# Mutating a minibinder against an OmpA family protein

Target, an OmpA family protein from an unclassified Brevundimonas (possibly a single domain): MTRLGFIALSALSISTPAHAHQFVAFFDYGRAELSQNGYRMVRDAAAYILRDKPSRVVINAHMDTAEAAAFSDELSHMRAQVVATELVALGVAPPVIERNGHGATEPAKNTPANTREPLNRRAVVDYFP

Starting binder, 70 residues: QSLSEADAERIGALLEEVLSTPEPSADQKNNLANALRSAGATIEEVVEALKGDFGPDTTEEVIKRVMNEQ

Predicted complex (target, then binder):
């Protein structure tokens, strides 16, 4: 029974918005070019980001294991960069964007080695509003 | 036979739902598979119709996957 419970509990509970926003673009084998659907995802993400003005937007990009066998992990970095470049072109401030390439180390769907998996060839845009 | 505009639009919308997440639901995959069967089009016809909207490799691979899983 403390008279200060009103401020401590309020401050501690401010960190939980209901949901993070997440957008996903997929890529053809061995390419870092956005399809028309990919451009539409990035445009939608940019609209939400410009509305919500988050302090941090994270791009995590990935490859499948067939790509990992045939290309360097740089392909995943290029996918993140292409998405970041398009977000900036749409008005998202460059300093809020963190871009990461993970090669094939963080698959959405586990596969054997040297396996094409379209759901793993992706870039994911995340932020909290 | 050739893919109608209406079937291409329906398949495109269902493919977009599957491609909204790296972990699509069984219902999303089943809806796409059923639309593909109803259209009666070849995989090549669907890829040709949708190649501008979605990557041709991704379109073909996803379509083959959902048809084989059903």
């Amino acid at each position: 029974m403390t008279r200060l419970g009103f401020i401590a509990l309020s401050a501690l509970s401010i960190s939980t918005p209901a949901h993070a926003h997440q957008f996903v673009a997929f890529f053809d084998y061995g390419r870092a070019e956005l399809s028309q659907n990919g451009y539409r995802m990035v445009r939608d993400a940019a609209a939400y980001i410009l509305r919500d003005k988050p302090s941090r937007v994270v791009i995590n990009a990935h490859m499948d294991t067939a790509e990992a066998a045939a290309f360097s992990d740089e392909l995943s970095h290029m996918r993140a960069q292409v998405v970041a470049t398009e977000l900036v072109a749409l008005g998202v401030a460059p300093p809020v964007i963190e871009r990461n390439g993970h090669g094939a180390t963080e698959p959405a769907k586990n596969t054997p080695a040297n396996t094409r998996e379209p759901l793993n060839r992706r870039a994911v845009v995340d932020y909290f509003p | 036979q050739s893919l109608s505009e209406a079937d291409a639009e329906r398949i495109g919308a269902l493919l977009e739902e599957v491609l909204s997440t790296p972990e699509p639901s069984a219902d999303q995959k089943n809806n796409l598979a059923n639309a593909l069967r109803s259209a009666g089009a070849t995989i090549e016809e669907v890829v040709e119709a949708l190649k501008g909207d979605f990557g041709p490799d991704t379109t073909e691979e996803v379509i083959k996957r959902v048809m084989n899983e059903q």

The target site combines nonpolar side chains (V24 and F26 on a strand, P118 and L119 in a helix) with polar and charged ones, including D28, N37, R40, K109, R116, E117 and R121. The starting binder meets it mainly through helix 1, the end of helix 3, and helix 4.

All structures and outcomes here come from computation rather than experiment. Each mutant is made from the running best, initially the starting binder, and compared with it.

## P22V

If we introduce P22V, should we expect the binder to improve?

Prediction: Yes, improvement is expected. The binder's loop proline only grazes target A108 and L119, whereas valine rests against target K109 and L119. Binder E61 loses contact with target P118. The branched side chain, or a backbone freed from proline's ring, may fit the loop more closely to the target. P22V is carried forward.

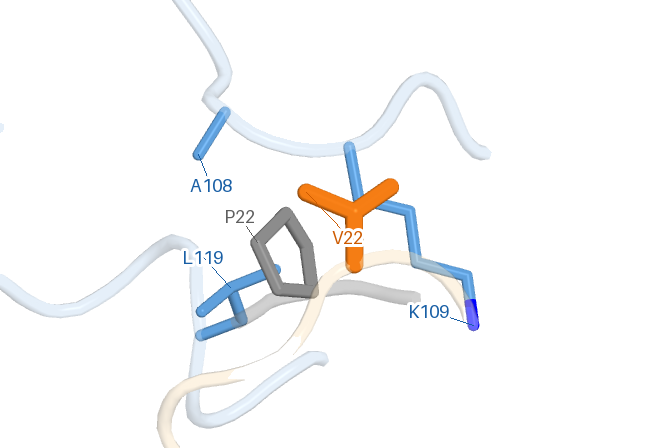
P22V near target A108, K109 and L119, with the old binder laid onto the new pose, the old side chain gray, the new one orange and target residues blue. Throughout, dashed lines are the polar contacts of just the one model drawn; a bond that most other predictions lack is treated as absent in the text.

## E61D

What consequence does E61D have for binding?

Prediction: Binding is expected to become much weaker. In binder helix 4, E61 lies against target R116 and forms salt bridges with it and R121. Aspartate keeps both bridges but leans on target P118 instead of R116. Charge alone seems insufficient, and glutamate's extra methylene probably allows a better fit. E61 stays.

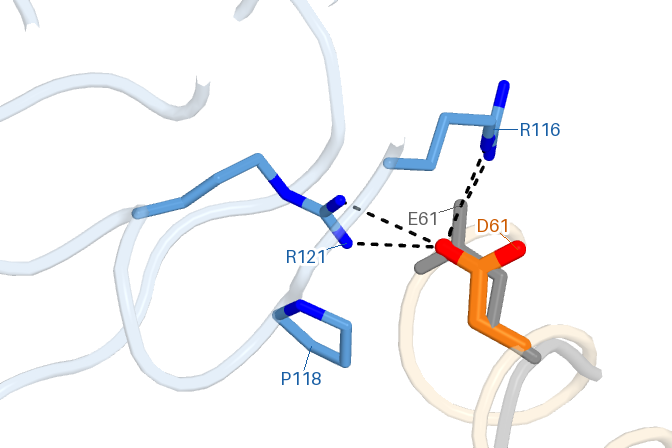
E61D with target R116, P118 and R121.

## S20Y

Can the S20Y mutant out-bind the running best?

Prediction: No, its modelled binding falls far short. Serine and tyrosine at this position in binder helix 1 both touch target F26, so the contacts do not explain the decline. The aromatic ring may simply be too bulky for the space. S20 stays.

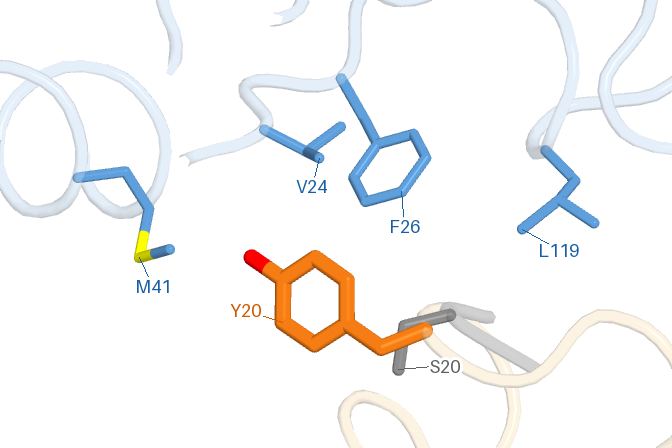
S20Y among target V24, F26, M41 and L119.

## E61R

After E61R, does the binder hold the target more or less avidly?

Prediction: Far less avidly, as computed. Binder E61 pairs with target R116 and R121, but the arginine mutant cannot be placed reliably, so its contacts are unknown. Repulsion between arginines is a likely cause. Together with E61D, this suggests that both charge and length matter. The mutation is dropped.

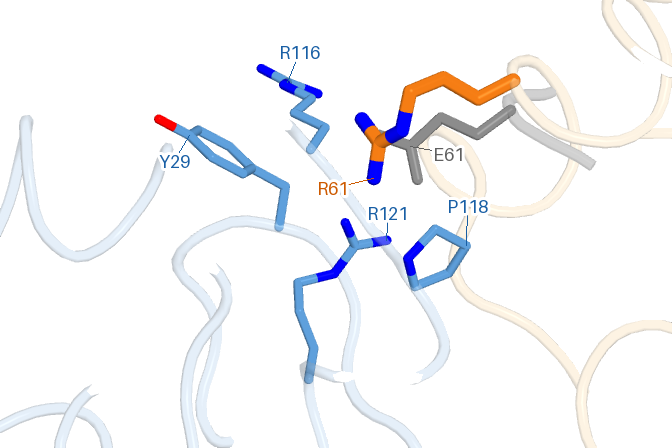
The E61R mutant laid onto the earlier design's pose, near target Y29, R116, P118 and R121.

## R65Q

Imagine a binder that differs from the running best only by R65Q. How would its affinity compare?

Prediction: Its computed affinity is higher. In binder helix 4, R65 forms a salt bridge with target E117 but sits near the positive target K109. Glutamine hydrogen-bonds to E117 and nestles against target P118, plausibly keeping a polar partner while relieving repulsion.

Other contacts shift and may contribute. Binder V22 now meets target V24, binder P24 meets target L119, and binder D53 gains a backbone hydrogen bond with target Q36. Binder L19, S20 and V22 let go of target P118, F26 and K109, respectively. R65Q joins P22V in the running best.

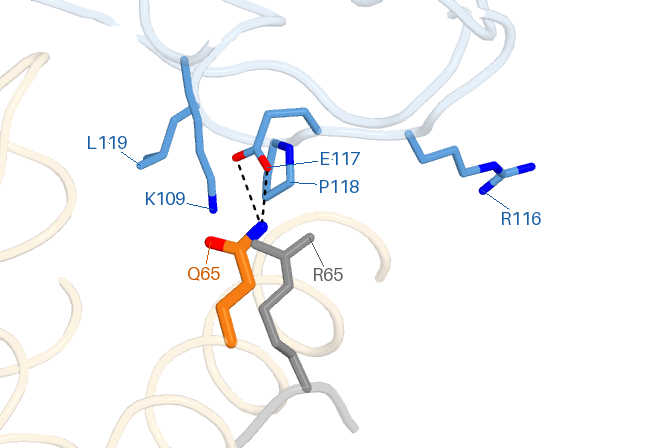
R65Q beside target K109, E117 and P118.

## D53L

Does D53L compromise recognition of the target?

Prediction: Yes, modelled recognition suffers. In binder helix 3, D53 forms a salt bridge with target R40 and backbone hydrogen bonds with target Q36 and N37. Leucine loses the bridge, and its backbone bonds to target S35 and N37. Binder D57 also loses a hydrogen bond to the backbone of target Y29. A greasy side chain seems ill suited to this polar patch. D53 stays.

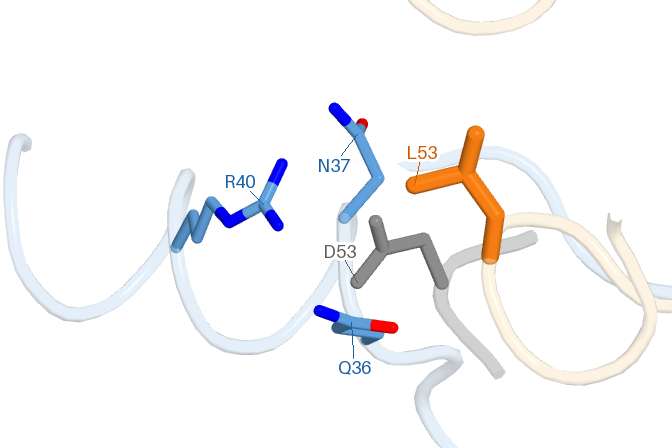
D53L with target Q36, N37 and R40.

## G52D

Should we expect G52D to improve the binder?

Prediction: No, expect no meaningful change. Glycine in binder helix 3 only brushes target Q36, and aspartate does little more with target S35 and Q36. Binder D53 gains a backbone hydrogen bond to S35, but the new carboxylate apparently finds no partner. G52 stays.

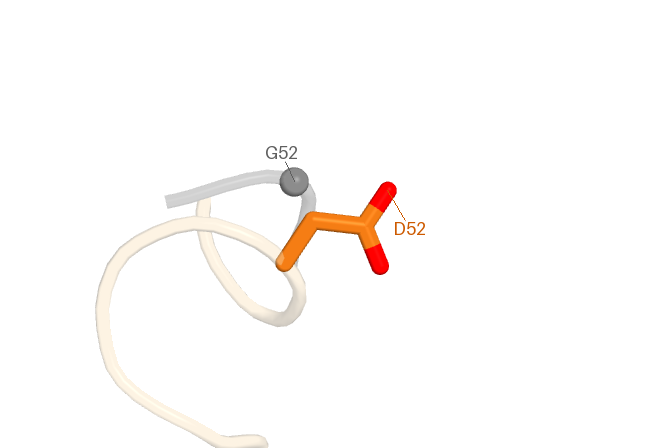
G52D, with no target residue close enough to draw.

## E23I

What does E23I do to binding?

Prediction: Computed binding becomes much weaker. The binder's loop glutamate has no lasting target contact, and isoleucine only skims target A108. Elsewhere, binder V22 leaves target V24, and binder T58 loses its hydrogen bond to target R121. A branched, nonpolar residue may shift the loop and thereby disturb its neighbours. E23 stays.

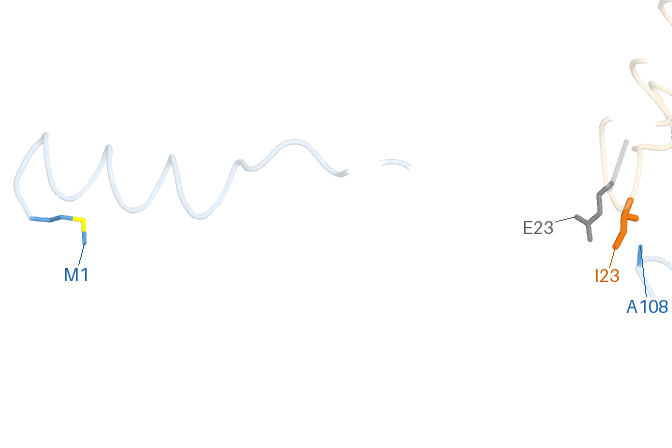
E23I with target M1 and A108.

## L19V

Can the L19V mutant bind more tightly than the running best?

Prediction: No, it is expected to fall far short. Both side chains reach target F26 from binder helix 1. Several contacts appear elsewhere, while binder D57 loses its bond to target Y29. These changes do not readily explain so large a loss, but the shorter valine may cover the aromatic ring less well, and it is generally less favorable in helices. L19 stays.

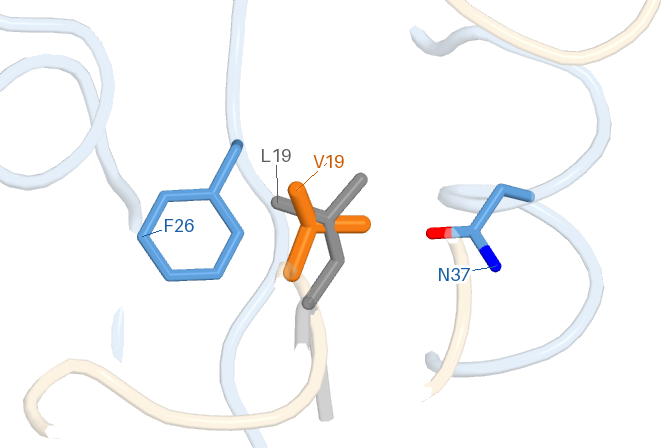
L19V beside target F26 and N37.

## E69A

With E69A, is the target bound more or less avidly?

Prediction: Apparently neither; modelled binding looks unchanged. E69, at the end of binder helix 4, scarcely reaches target K109, and alanine makes no persistent contact. Binder Q65 also slips off target P118 at no evident cost. The glutamate seems too peripheral to matter. The mutation is not kept.

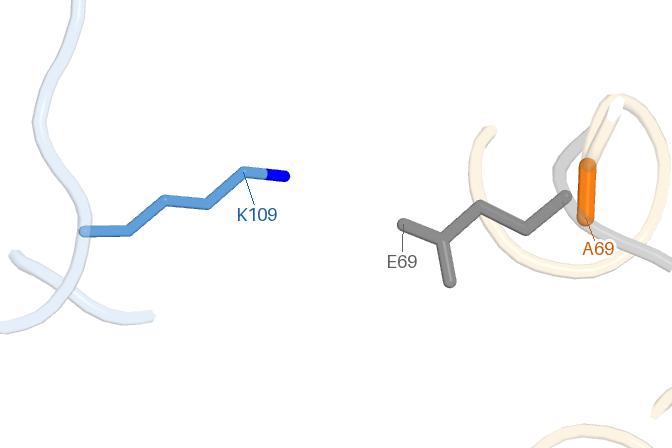
E69A near target K109.

## E23D

Suppose E23D is the only difference from the running best. How would affinity compare?

Prediction: The expected affinity is comparable. Neither acid in this binder loop stays in touch with the target. Set beside E23I, this suggests that the loop prefers a polar or negative residue here, whose exact length matters little. E23 stays.

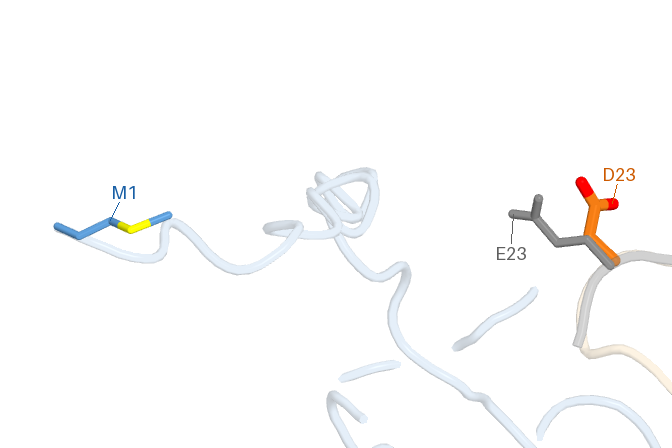
E23D with target M1.

## P56L

Does P56L impair recognition of the target?

Prediction: No, computed recognition is essentially unaffected. Proline at the start of binder helix 4 grazes target D28, while leucine hydrogen-bonds to it through the backbone. Binder Q65 trades contact with target P118 for a hydrogen bond to target K109, and binder T58 loses its bond to target R121. Gains and losses may cancel. P56 stays.

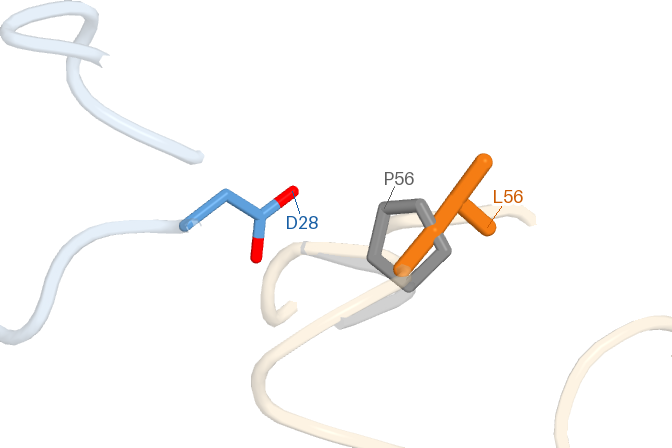
P56L next to target D28.

## D53E

If we introduce D53E, is an improvement likely?

Prediction: No, expect about the same result. Glutamate preserves the binder's salt bridge with target R40 and its backbone bonds with target Q36 and N37. Unlike binder position 61, this one appears to accept either acid. D53 stays.

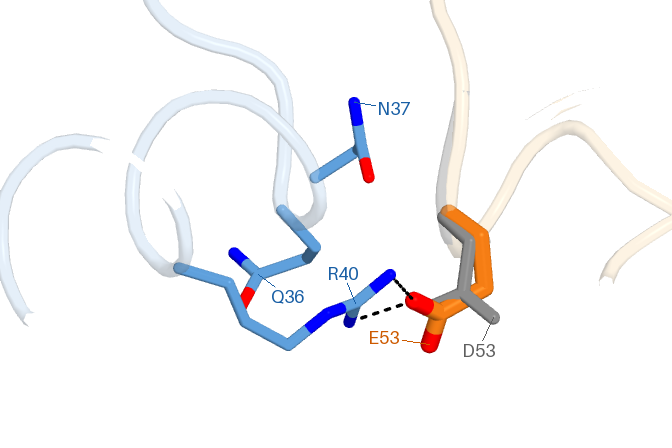
D53E beside target Q36, N37 and R40.

## G52S

What consequence does G52S have for binding?

Prediction: None of note; modelled binding holds steady. Like glycine, serine makes only glancing contact with target Q36. As with G52D, binder D53 gains a backbone bond to target S35 without benefit. Binder position 52 seems to lie at a tolerant edge. G52 stays.

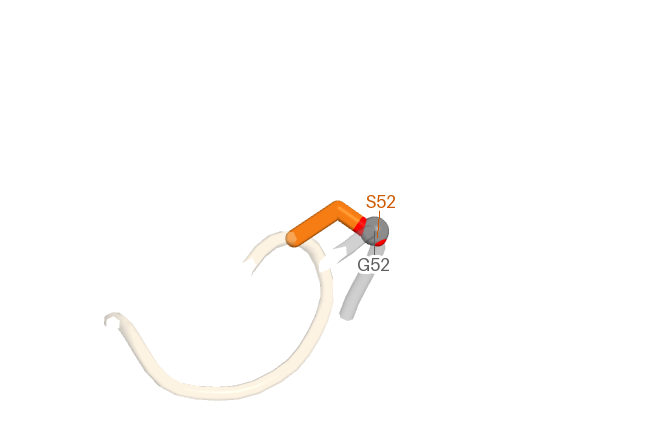
G52S, with no target residue within drawing distance.

## E16R

Can the E16R mutant out-bind the running best?

Prediction: No, the two roughly tie in computed binding. In binder helix 1, E16 forms a salt bridge with target R40. Arginine lies against R40 despite their like charges, and binder D53 loses its own bridge to it. The new packing may compensate, or these bridges may contribute little, in which case the D53L decline reflects more than a lost charge pair. E16 stays.

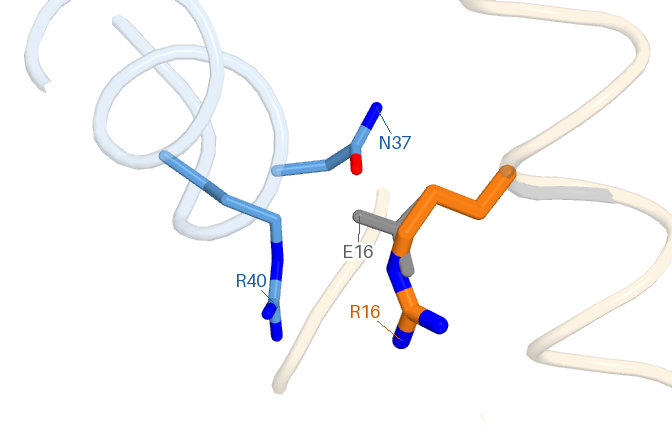
E16R with target N37 and R40.

## V62W

After V62W, does the binder bind more or less avidly?

Prediction: Less avidly, as modelled. Valine in binder helix 4 sits against target P118. Tryptophan reaches target L119 as well, but binder P24 loses its hold on L119, and binder T58 and Q65 lose contacts with target R121 and P118, respectively. The large ring probably crowds out its neighbours. V62 stays.

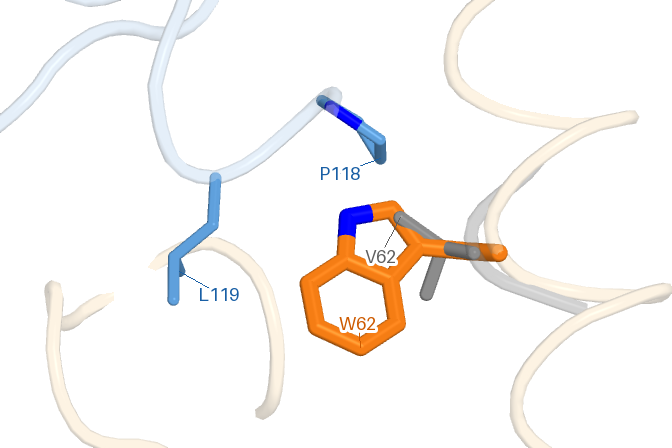
V62W beside target P118 and L119.

## P24N

Imagine the running best altered only by P24N. How would its affinity compare?

Prediction: Its expected affinity is far lower. The binder's loop proline rests on target L119, whereas asparagine finds no steady partner. Binder V22 leaves target V24, and the polar contacts around binder D53 rearrange. Proline likely supplies both a nonpolar surface and the stiffness to position the loop. P24 stays.

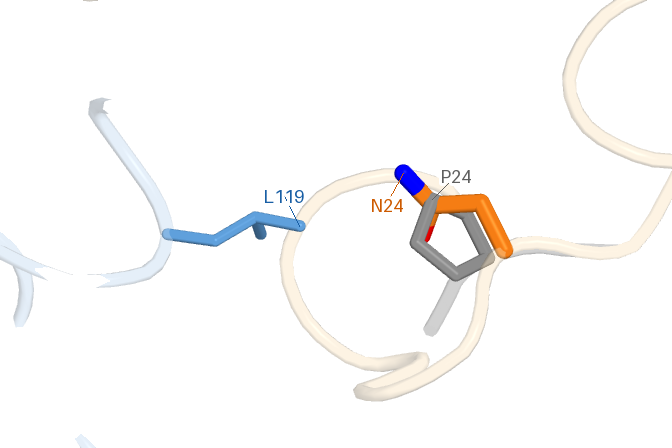
P24N near target L119, with the old binder laid onto the new pose.

## The resulting binder

The best design overall is P22V+R65Q: QSLSEADAERIGALLEEVLSTVEPSADQKNNLANALRSAGATIEEVVEALKGDFGPDTTEEVIKQVMNEQ

It is predicted to bind far better than the starting binder, and its interface is modelled with confidence.

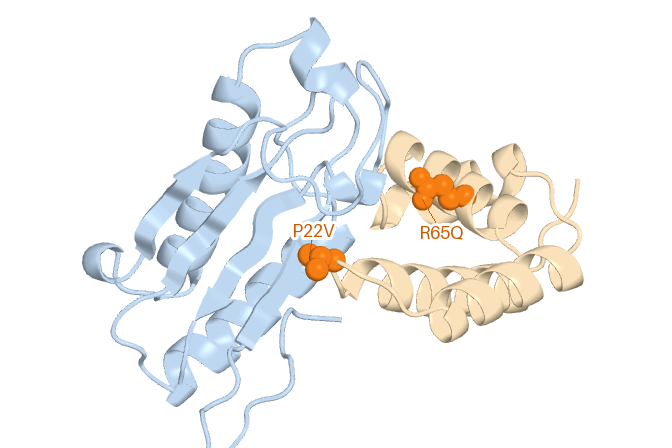
The whole final complex, with the target pale blue, the binder pale orange and the side chains of P22V+R65Q as orange spheres.

## What this target wants from a binder

The predictions favor closely fitted nonpolar side chains of moderate size: binder L19, V22, P24 and V62 against target F26, V24, L119 and P118, respectively. They also favor glutamate at binder position 61, reaching target R116 and R121, and neutral glutamine over arginine at binder position 65, near target E117 and K109.

Either acid serves at binder positions 23 and 53, and the substitutions tried at 16, 52, 56 and 69 make little difference. Binder F54 contacts target N37, and binder D57 and T58 hydrogen-bond around target D28, but no mutant tests their importance.

On the binder, the predictions argue against shortening L19, shortening E61 or reversing its charge, placing large aromatics at 20 or 62, putting greasy residues at 23 or 53, and exchanging P24 for asparagine.